The starting design is an antibody Fv directed at an alphaproteobacterial cytochrome c, or possibly one domain of it.

Target: MAGLALAGAAITWAFAPSGGSDVRIAEGRALYAEHCAACHGANLEGQPNWKERLPSGRLPAPPHDETGHTWHHSDRQLIAITKHGPGALVPGYESDMPGFAGVLTDAEIEAVLAYIKSTWPEREHAFQEQRTRADPGP

Starting design: VH: QVQLVQSGAEVKKPGSSVKVSCKASGGSFINSAISWVRQAPGQGLEWMGRIVIIYDTINYAQKFQGRVTITADKSTSTAYMELSSLRSEDTAVYYCARRDIPLKYGEPVKEYWGQGTLVTVSS VL: DIQMTQSPSSVSASVGDRVTITCRASQGISDSLAWYQQTPGKAPKLLIYAADSLQSGVPSRFSGSGSGTDFTLTISSLQPEDFATYYCQQEYDYPFTFGPGTKVDIK

The predicted pose of the binder on its target:
């Protein structure tokens, strides 16, 4: 007594990427090129000898790729650093990185960060997602 | 002591253009953003566009794309908004607003408004 | 474009009353919301930025709260100079849309 009729239809799945996600990453790439690449490198490689202080006592721009520390931070922290400079997280920290509050909108900052994240290997991306879940925004 | 002084009221015919000036005095004009906001008689506020002076970064509301041009002259500390192909619906008071870009963490927002410029479009 | 709505569209109140005005965004805007006061014939005046930060020179009877999509402006004890129209504005993404306004009139 088991009348199970299985309709074995071959289902072809076409996974189209989200148009919103691709557009946001493309916007972020353009904004990165305009505002970030001069210091952080067109290929996210940072400045030479970025772990060594300059004669001013300040650090050069670090990489935003997997070799740097960007993926160690939550979204809240990355947004705060971008808006206000590293001093938003480390009071008294002296940096050549400007804050972008009043220059870029929150949506534009999120687009830049989405672009940067899109370049990371899966492990670094997943690590940063966990950091973000542990440190939610407002 | 930051002041924004706008050009005087104008009466325009449909199909023409208007260019409103907004002269800033005091503070650092280059370290600011200038927004343009209009208000039709008896209506709410409508954002038109913004320029971030130091980068010449300009953004327009889609509604005005193709008809509005926002510029700035750094040497005279003056922003301009030009609206073309005027219609009666463009009758409004046009405001400029300046927001200073914060130079360090924790700086309070500094925002300044011009007195407004009435533009009347009638045949 | 991010649509902003306000409630109520108008309110009649007496001096000393507590007035609450709400603003809703059509999508999440984090805390990127400003509140403005406008008296007739004058330019708007910034009251609150970043959802809950009181602008310099604004009386402490004004307060803001909320994040995401739902925001509130509260006037704890209405004064005669507070009879005006109040607008919210999102600053999250272009265009920086305003709400339609809430008129606060004397009862």
């Amino acid at each position: 007594m088991a009348g199970l009729a299985l309709a074995g239809a071959a289902i072809t799945w076409a996974f189209a990427p989200s148009g919103g996600s691709d557009v946001r990453i493309a916007e972020g790439r353009a904004l990165y090129a305009e505002h970030c690449a001069a210091c952080h490198g067109a290929n996210l490689e940072g400045q030479p000898n970025w772990k060594e202080r300059l004669p001013s006592g300040r650090l050069p721009a670090p990489p935003h790729d997997e070799t740097g520390h960007t993926w160690h931070h939550s979204d809240r922290q990355l947004i705060a650093i971008t808006k206000h400079g590293p001093g938003a997280l480390v009071p008294g920290y002296e940096s050549d990185m400007p804050g972008f509050a009043g220059v870029l909108t929150d949506a534009e900052i999120e687009a830049v960060l989405a672009y940067i994240k899109s370049t990371w290997p899966e492990r670094e991306h997943a690590f940063q997602e966990q950091r973000t879940r542990a440190d939610p925004g407002p | 002591q930051v002041q924004l002084v706008q050009s005087g009221a104008e009466v325009k015919k449909p199909g023409s253009s208007v260019k409103v000036s907004c002269k800033a005095s005091g503070g650092s004009f280059i370290n600011s953003a200038i927004s343009w906001v209009r208000q039709a008689p008896g209506q709410g506020l409508e954002w038109m566009g913004r320029i971030v002076i130091i980068y010449d970064t300009i953004n327009y509301a889609q509604k005005f794309q193709g008809r509005v041009t926002i510029t700035a002259d750094k040497s005279t500390s003056t922003a301009y908004m030009e609206l073309s192909s005027l219609r009666s619906e463009d009758t409004a008071v046009y405001y400029c607003a300046r927001r200073d870009i914060p130079l360090k963490y924790g700086e309070p927002v500094k925002e300044y408004w011009g007195q407004g410029t009435l533009v009347t479009v009638s045949s | 474009d991010i649509q902003m709505t306000q409630s109520p569209s108008s309110v009649s109140a007496s001096v000393g009353d507590r007035v609450t005005i709400t603003c809703r965004a059509s999508q999440g805007i984090s805390d990127s919301l400003a509140w403005y006061q406008q008296t007739p014939g004058k330019a708007p005046k910034l009251l609150i930025y970043a959802a809950d930060s009181l602008q310099s020179g604004v009386p402490s009877r004004f307060s803001g709260s909320g994040s995401g999509t739902d925001f509130t402006l509260t006037i704890s004890s209405l004064q005669p100079e507070d009879f005006a129209t109040y607008y919210c504005q999102q600053e999250y993404d272009y265009p920086f849309t305003f709400g339609p306004g809430t008129k606060v009139d004397i009862k």

Binder residues carry H: or L: for the heavy or light chain, numbered sequentially along each, and unprefixed residues belong to the target. Every structure and outcome here is computed, with nothing measured in a laboratory.

The heavy chain makes packing contacts: H:Tyr55 with His35 and Val103, H:Ile101 with Val103, H:Pro102 with Ala101, and H:Tyr105 with His84 and Ala88. The light chain covers Thr105 and the helix that follows it. There L:Tyr92 hydrogen-bonds to Ala107 and Glu110, and L:Ser32 to Asp106, while L:Asp31 sits close to the like-charged Asp106.

## Step 1: H:Asp100Glu

H:Asp100, in CDR-H3, makes no steady target contact. Is H:Asp100Glu likely to gain or lose affinity?

Prediction: Likely to lose affinity.

The glutamate also stays clear of the target. H:Arg50 gains a hydrogen bond to the Val103 backbone and H:Tyr105 reaches Gly87, but H:Pro102 leaves Ala101. The longer side chain may disturb the loop's shape.

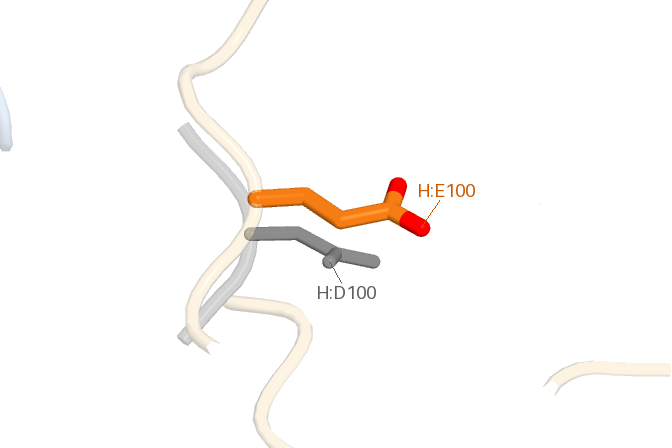
H:Asp100Glu, with the old side chain gray and the new one orange; target residues, blue in these close-ups, are too distant to appear. The close-ups each come from a single predicted structure, whose polar contacts are dashed; a bond that most other predictions lack is treated as absent in the text.

## Step 2: L:Tyr94Asp

L:Tyr94, in CDR-L3, rests against Thr105. Can we order L:Tyr94Asp without worrying about binding?

Prediction: No, binding likely drops sharply.

No reliable bound arrangement emerges. Aspartate removes a ring from Thr105 and brings negative charge near Glu108, and either could hurt.

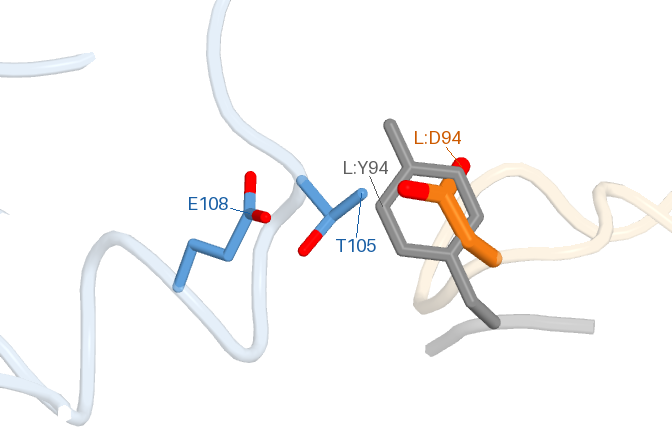
L:Tyr94Asp with target Thr105 and Glu108.

## Step 3: H:Leu103Lys + L:Ser30Arg

Neither H:Leu103 in CDR-H3 nor L:Ser30 in CDR-L1 touches the target consistently. What does H:Leu103Lys + L:Ser30Arg do to binding?

Prediction: Positive.

L:Arg30 lies against Ile79 and Pro138 and forms a salt bridge with Glu110, while H:Tyr105 picks up Gly87. H:Lys103 finds no partner. A long, positive side chain plausibly suits this acidic patch, though the two replacements are not separated. Both enter the current lead.

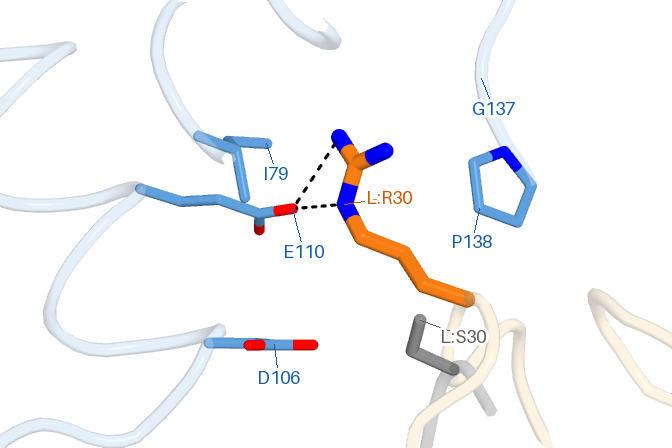
L:Ser30Arg with target Ile79, Asp106, Glu110 and Pro138.

## Step 4: H:Arg50His + H:Tyr55Ser + L:Asp93His

In CDR-H2, H:Arg50 grazes Gly102 and Val103, and H:Tyr55 covers His35 and Val103. L:Asp93, in CDR-L3, meets Ala107. Does H:Arg50His + H:Tyr55Ser + L:Asp93His gain or lose affinity?

Prediction: Likely to lose a great deal.

The variant cannot be placed with confidence. Losing the ring over Val103 may contribute, but all three replacements remain suspects.

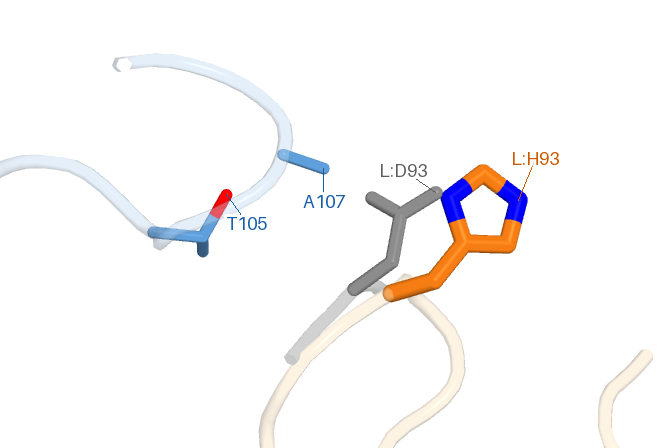
L:Asp93His laid onto the earlier pose, with target Thr105 and Ala107.

## Step 5: H:Tyr55Thr

H:Tyr55 lies on His35 and Val103. Is H:Tyr55Thr safe to order?

Prediction: No, binding likely drops.

Threonine only brushes those two residues, although H:Ile101 adds contact with Gly102. The short side chain probably cannot cover the nonpolar Val103 as a ring does.

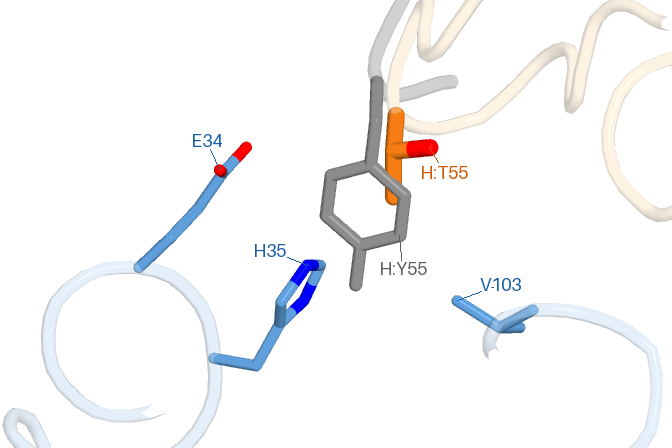
H:Tyr55Thr with target Glu34, His35 and Val103.

## Step 6: L:Asp93Glu

L:Asp93 sits against Ala107. What is the effect of L:Asp93Glu on binding?

Prediction: Neutral.

Glutamate makes only glancing contact with Thr105 and Ala107. With the charge preserved, close packing here seems dispensable. The current lead keeps its aspartate.

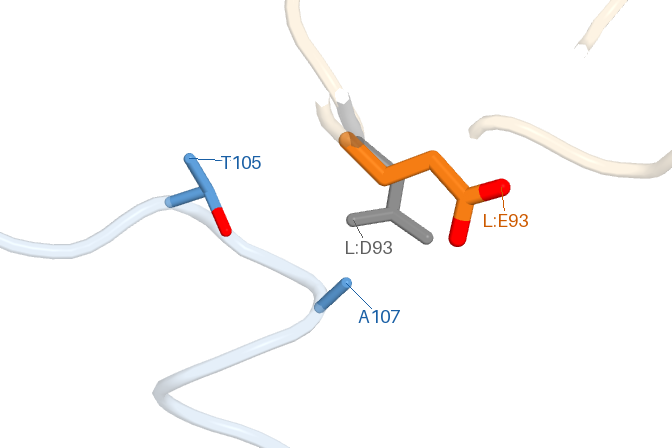
L:Asp93Glu with target Thr105 and Ala107.

## Step 7: L:Arg30Tyr + L:Pro95Ser

L:Arg30 contacts Ile79 and Pro138 and pairs with Glu110, while L:Pro95 in CDR-L3 has no steady partner. Which way does affinity go with L:Arg30Tyr + L:Pro95Ser?

Prediction: Likely far down.

No dependable pose is found. Tyrosine cannot form the salt bridge, and removing proline may loosen CDR-L3, but their effects cannot be told apart.

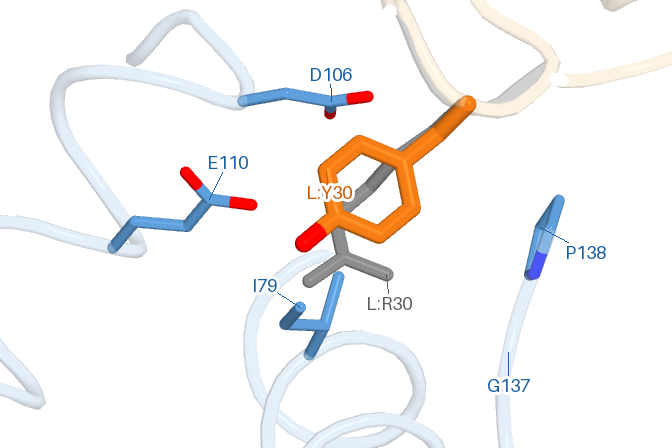
L:Arg30Tyr laid onto the earlier pose, with target Ile79, Asp106, Glu110 and Pro138.

## Step 8: H:Ile101Pro + L:Arg30Tyr

H:Ile101, in CDR-H3, presses on Val103, and L:Arg30 still holds Ile79, Glu110 and Pro138. Can we order H:Ile101Pro + L:Arg30Tyr without worry?

Prediction: No, binding likely falls steeply.

The proline leaves Val103 and just skims Ala101. L:Tyr30 contacts Ile79, Asp106 and Glu110, hydrogen-bonding to the last. H:Tyr55 reaches Glu34, and L:Ser32 bonds to Lys83. These additions apparently do not repay the lost salt bridge and nonpolar packing.

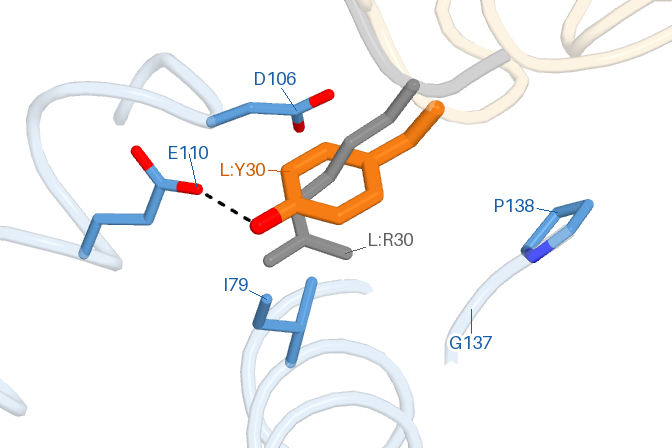
L:Arg30Tyr with target Ile79, Asp106, Glu110 and Pro138.

## Step 9: L:Ser32Asp + L:Asp52Ser + L:Tyr94His

L:Ser32 in CDR-L1 hydrogen-bonds to Asp106, L:Asp52 in CDR-L2 has no steady contact, and L:Tyr94 rests on Thr105. How does L:Ser32Asp + L:Asp52Ser + L:Tyr94His affect binding?

Prediction: Positive.

L:Asp32 forms a salt bridge with Lys83, though it also lies against the like-charged Asp106. L:Arg30 shifts its salt bridge from Glu110 to Asp106, possibly easing that repulsion. L:His94 keeps a ring on Thr105, and L:Ser52 stays out of contact. The charge network may explain the gain, but no replacement earns sole credit. All three join the current lead.

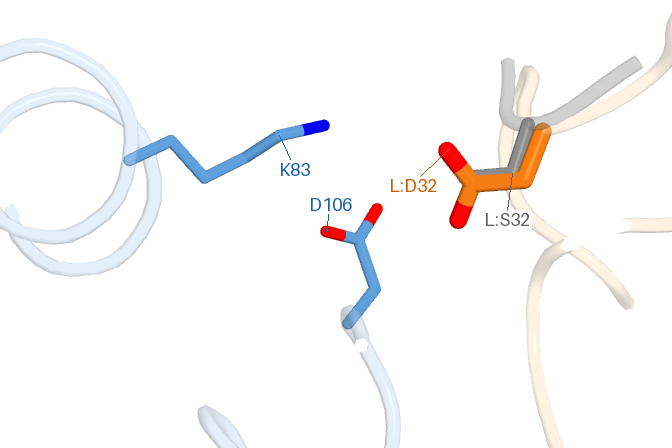
L:Ser32Asp with target Lys83 and Asp106.

## Step 10: H:Tyr105Ile + L:Arg30Ile + L:Asp93Ile

H:Tyr105 in CDR-H3 covers His84 and Ala88, L:Arg30 spans Ile79, Asp106 and Pro138, and L:Asp93 meets Ala107. Should H:Tyr105Ile + L:Arg30Ile + L:Asp93Ile gain or lose affinity?

Prediction: Likely to lose heavily.

The complex has no trustworthy arrangement. A ring, a salt bridge and an acidic group vanish together, so the cause cannot be assigned.

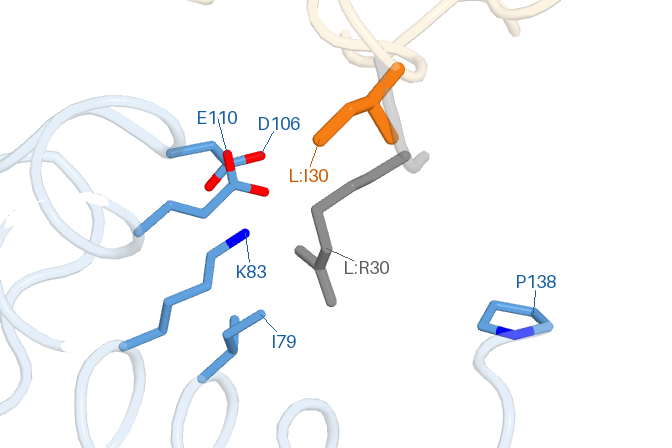
L:Arg30Ile with target Ile79, Lys83, Asp106, Glu110 and Pro138.

## Step 11: H:Tyr55Phe

H:Tyr55 contacts His35 and Val103. Can we order H:Tyr55Phe without fear of losing binding?

Prediction: Yes, binding should improve.

Phenylalanine stays on Val103 but gives up His35, so added contact does not explain the gain. Perhaps the ring does the useful work, and the hydroxyl was costly to draw out of water. The current lead takes this replacement.

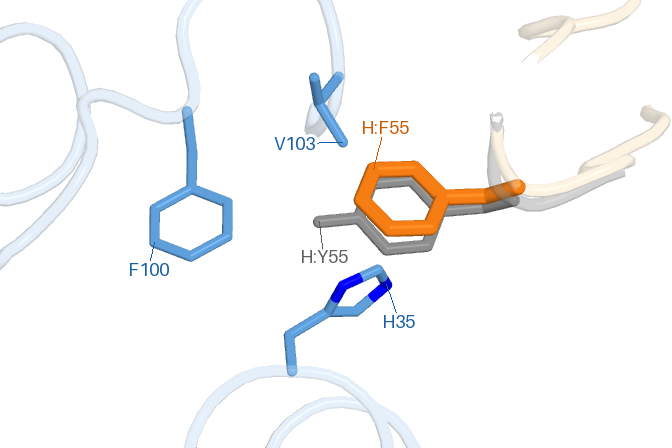
H:Tyr55Phe with target His35, Phe100 and Val103.

## Step 12: H:Val52Ile + L:Tyr92Arg + L:Phe96Asn

H:Val52 in CDR-H2 lightly touches Gly102 and Val103. In CDR-L3, L:Phe96 rests on Thr105, while L:Tyr92 lies along Asp106, Ala107 and Glu110 and hydrogen-bonds to Thr105, Ala107 and Glu110. What does H:Val52Ile + L:Tyr92Arg + L:Phe96Asn do to binding?

Prediction: Strongly negative.

No convincing pose remains. Stripping two rings from the Thr105 to Glu110 stretch is a plausible cause, though neither loss is tested alone.

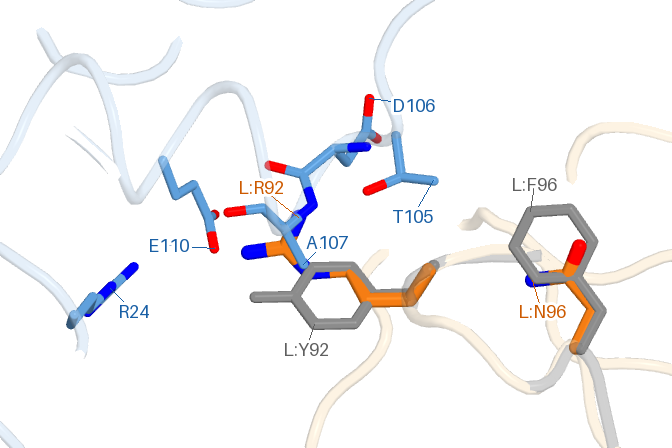
L:Tyr92Arg + L:Phe96Asn laid onto the earlier pose, with target Thr105, Asp106, Ala107 and Glu110.

## Step 13: L:Arg30Leu

L:Arg30 contacts Ile79 and Pro138 and forms a salt bridge with Asp106. Is L:Arg30Leu likely to gain or lose affinity?

Prediction: Likely to lose affinity.

Leucine touches only Asp106. It probably lacks both the reach for Ile79 and Pro138 and the charge to complement the acid.

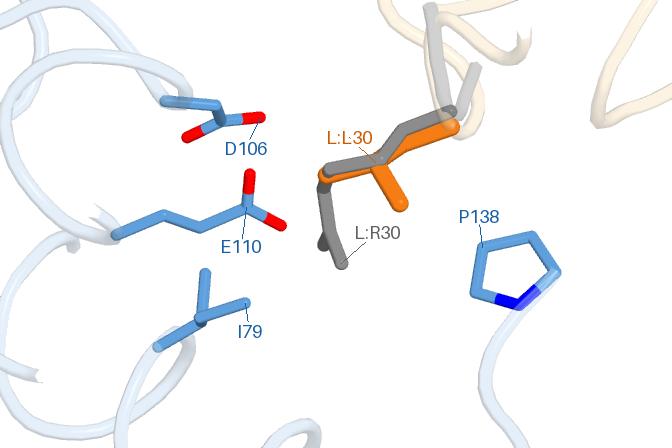
L:Arg30Leu with target Ile79, Asp106, Glu110 and Pro138.

## Step 14: L:Arg30Gln

The same L:Arg30 again starts on Ile79, Asp106 and Pro138. Is L:Arg30Gln safe to order?

Prediction: No, binding likely drops sharply.

Glutamine touches Asp106 and hydrogen-bonds to Glu110, but L:Asp32 loses its Lys83 salt bridge, and L:Asp31 and framework L:Ser67 leave Pro138. These wider losses may explain why it fares worse than leucine, and they suggest that arginine helps hold CDR-L1 in place.

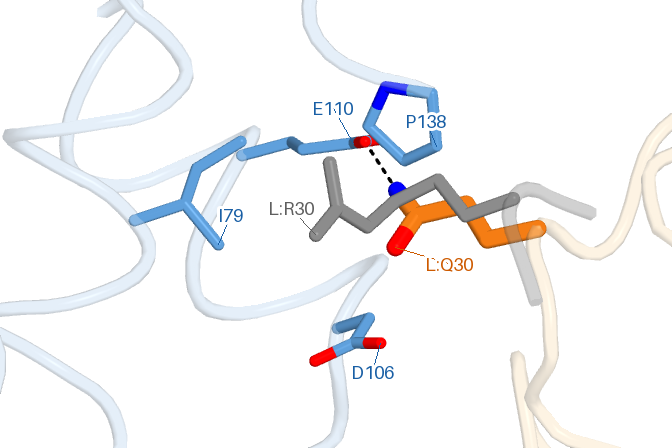
L:Arg30Gln with target Ile79, Asp106, Glu110 and Pro138.

## Step 15: L:Asp93Arg

L:Asp93 rests on Ala107. What is the effect of L:Asp93Arg on binding?

Prediction: Strongly negative.

The variant finds no reliable placement. Since glutamate is tolerated, arginine's bulk or reversed charge may be responsible, though the Ala107 contact alone does not explain so large a loss.

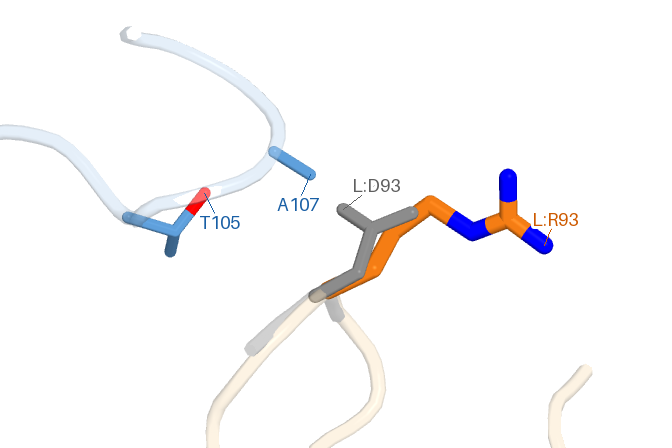
L:Asp93Arg with target Thr105 and Ala107.

## What the target wants

The best design overall is the lead from step 11, carrying H:Tyr55Phe + H:Leu103Lys + L:Ser30Arg + L:Ser32Asp + L:Asp52Ser + L:Tyr94His. It is predicted to bind far better than the start, with a confidently modelled interface.

Final design: VH: QVQLVQSGAEVKKPGSSVKVSCKASGGSFINSAISWVRQAPGQGLEWMGRIVIIFDTINYAQKFQGRVTITADKSTSTAYMELSSLRSEDTAVYYCARRDIPKKYGEPVKEYWGQGTLVTVSS VL: DIQMTQSPSSVSASVGDRVTITCRASQGIRDDLAWYQQTPGKAPKLLIYAASSLQSGVPSRFSGSGSGTDFTLTISSLQPEDFATYYCQQEYDHPFTFGPGTKVDIK

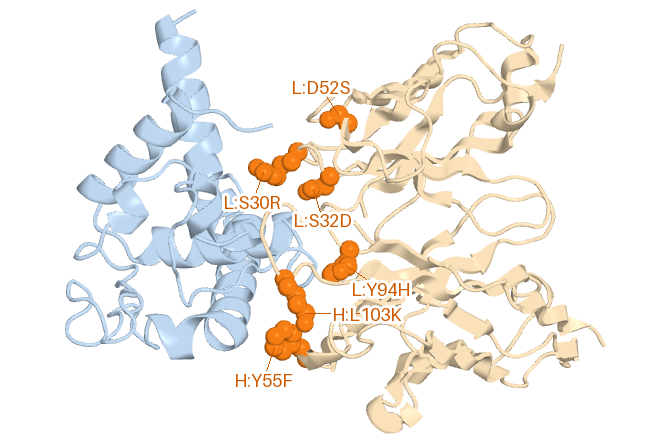
The whole final complex, target pale blue and binder pale orange, with side chains that differ from the start as orange spheres.

The predictions favor a long, positive L:Arg30 that pairs with Asp106 while reaching Ile79 and Pro138, and a nonpolar ring, H:Phe55, over Val103. They also favor an acid at L:93 and a ring at L:94 beside Thr105. L:Asp32 opposite Lys83 fits well, though it is only tested in company.

With the same caution, they favor keeping L:Tyr92 along the Asp106 to Glu110 helix, L:Phe96 on Thr105, H:Ile101 on Val103, and H:Tyr105 on His84 and Ala88. They argue against uncharged side chains at L:30, small polar ones at H:55, arginine at L:93, aspartate at L:94, and lengthening H:Asp100 to glutamate, even though that residue makes no steady contact with the target.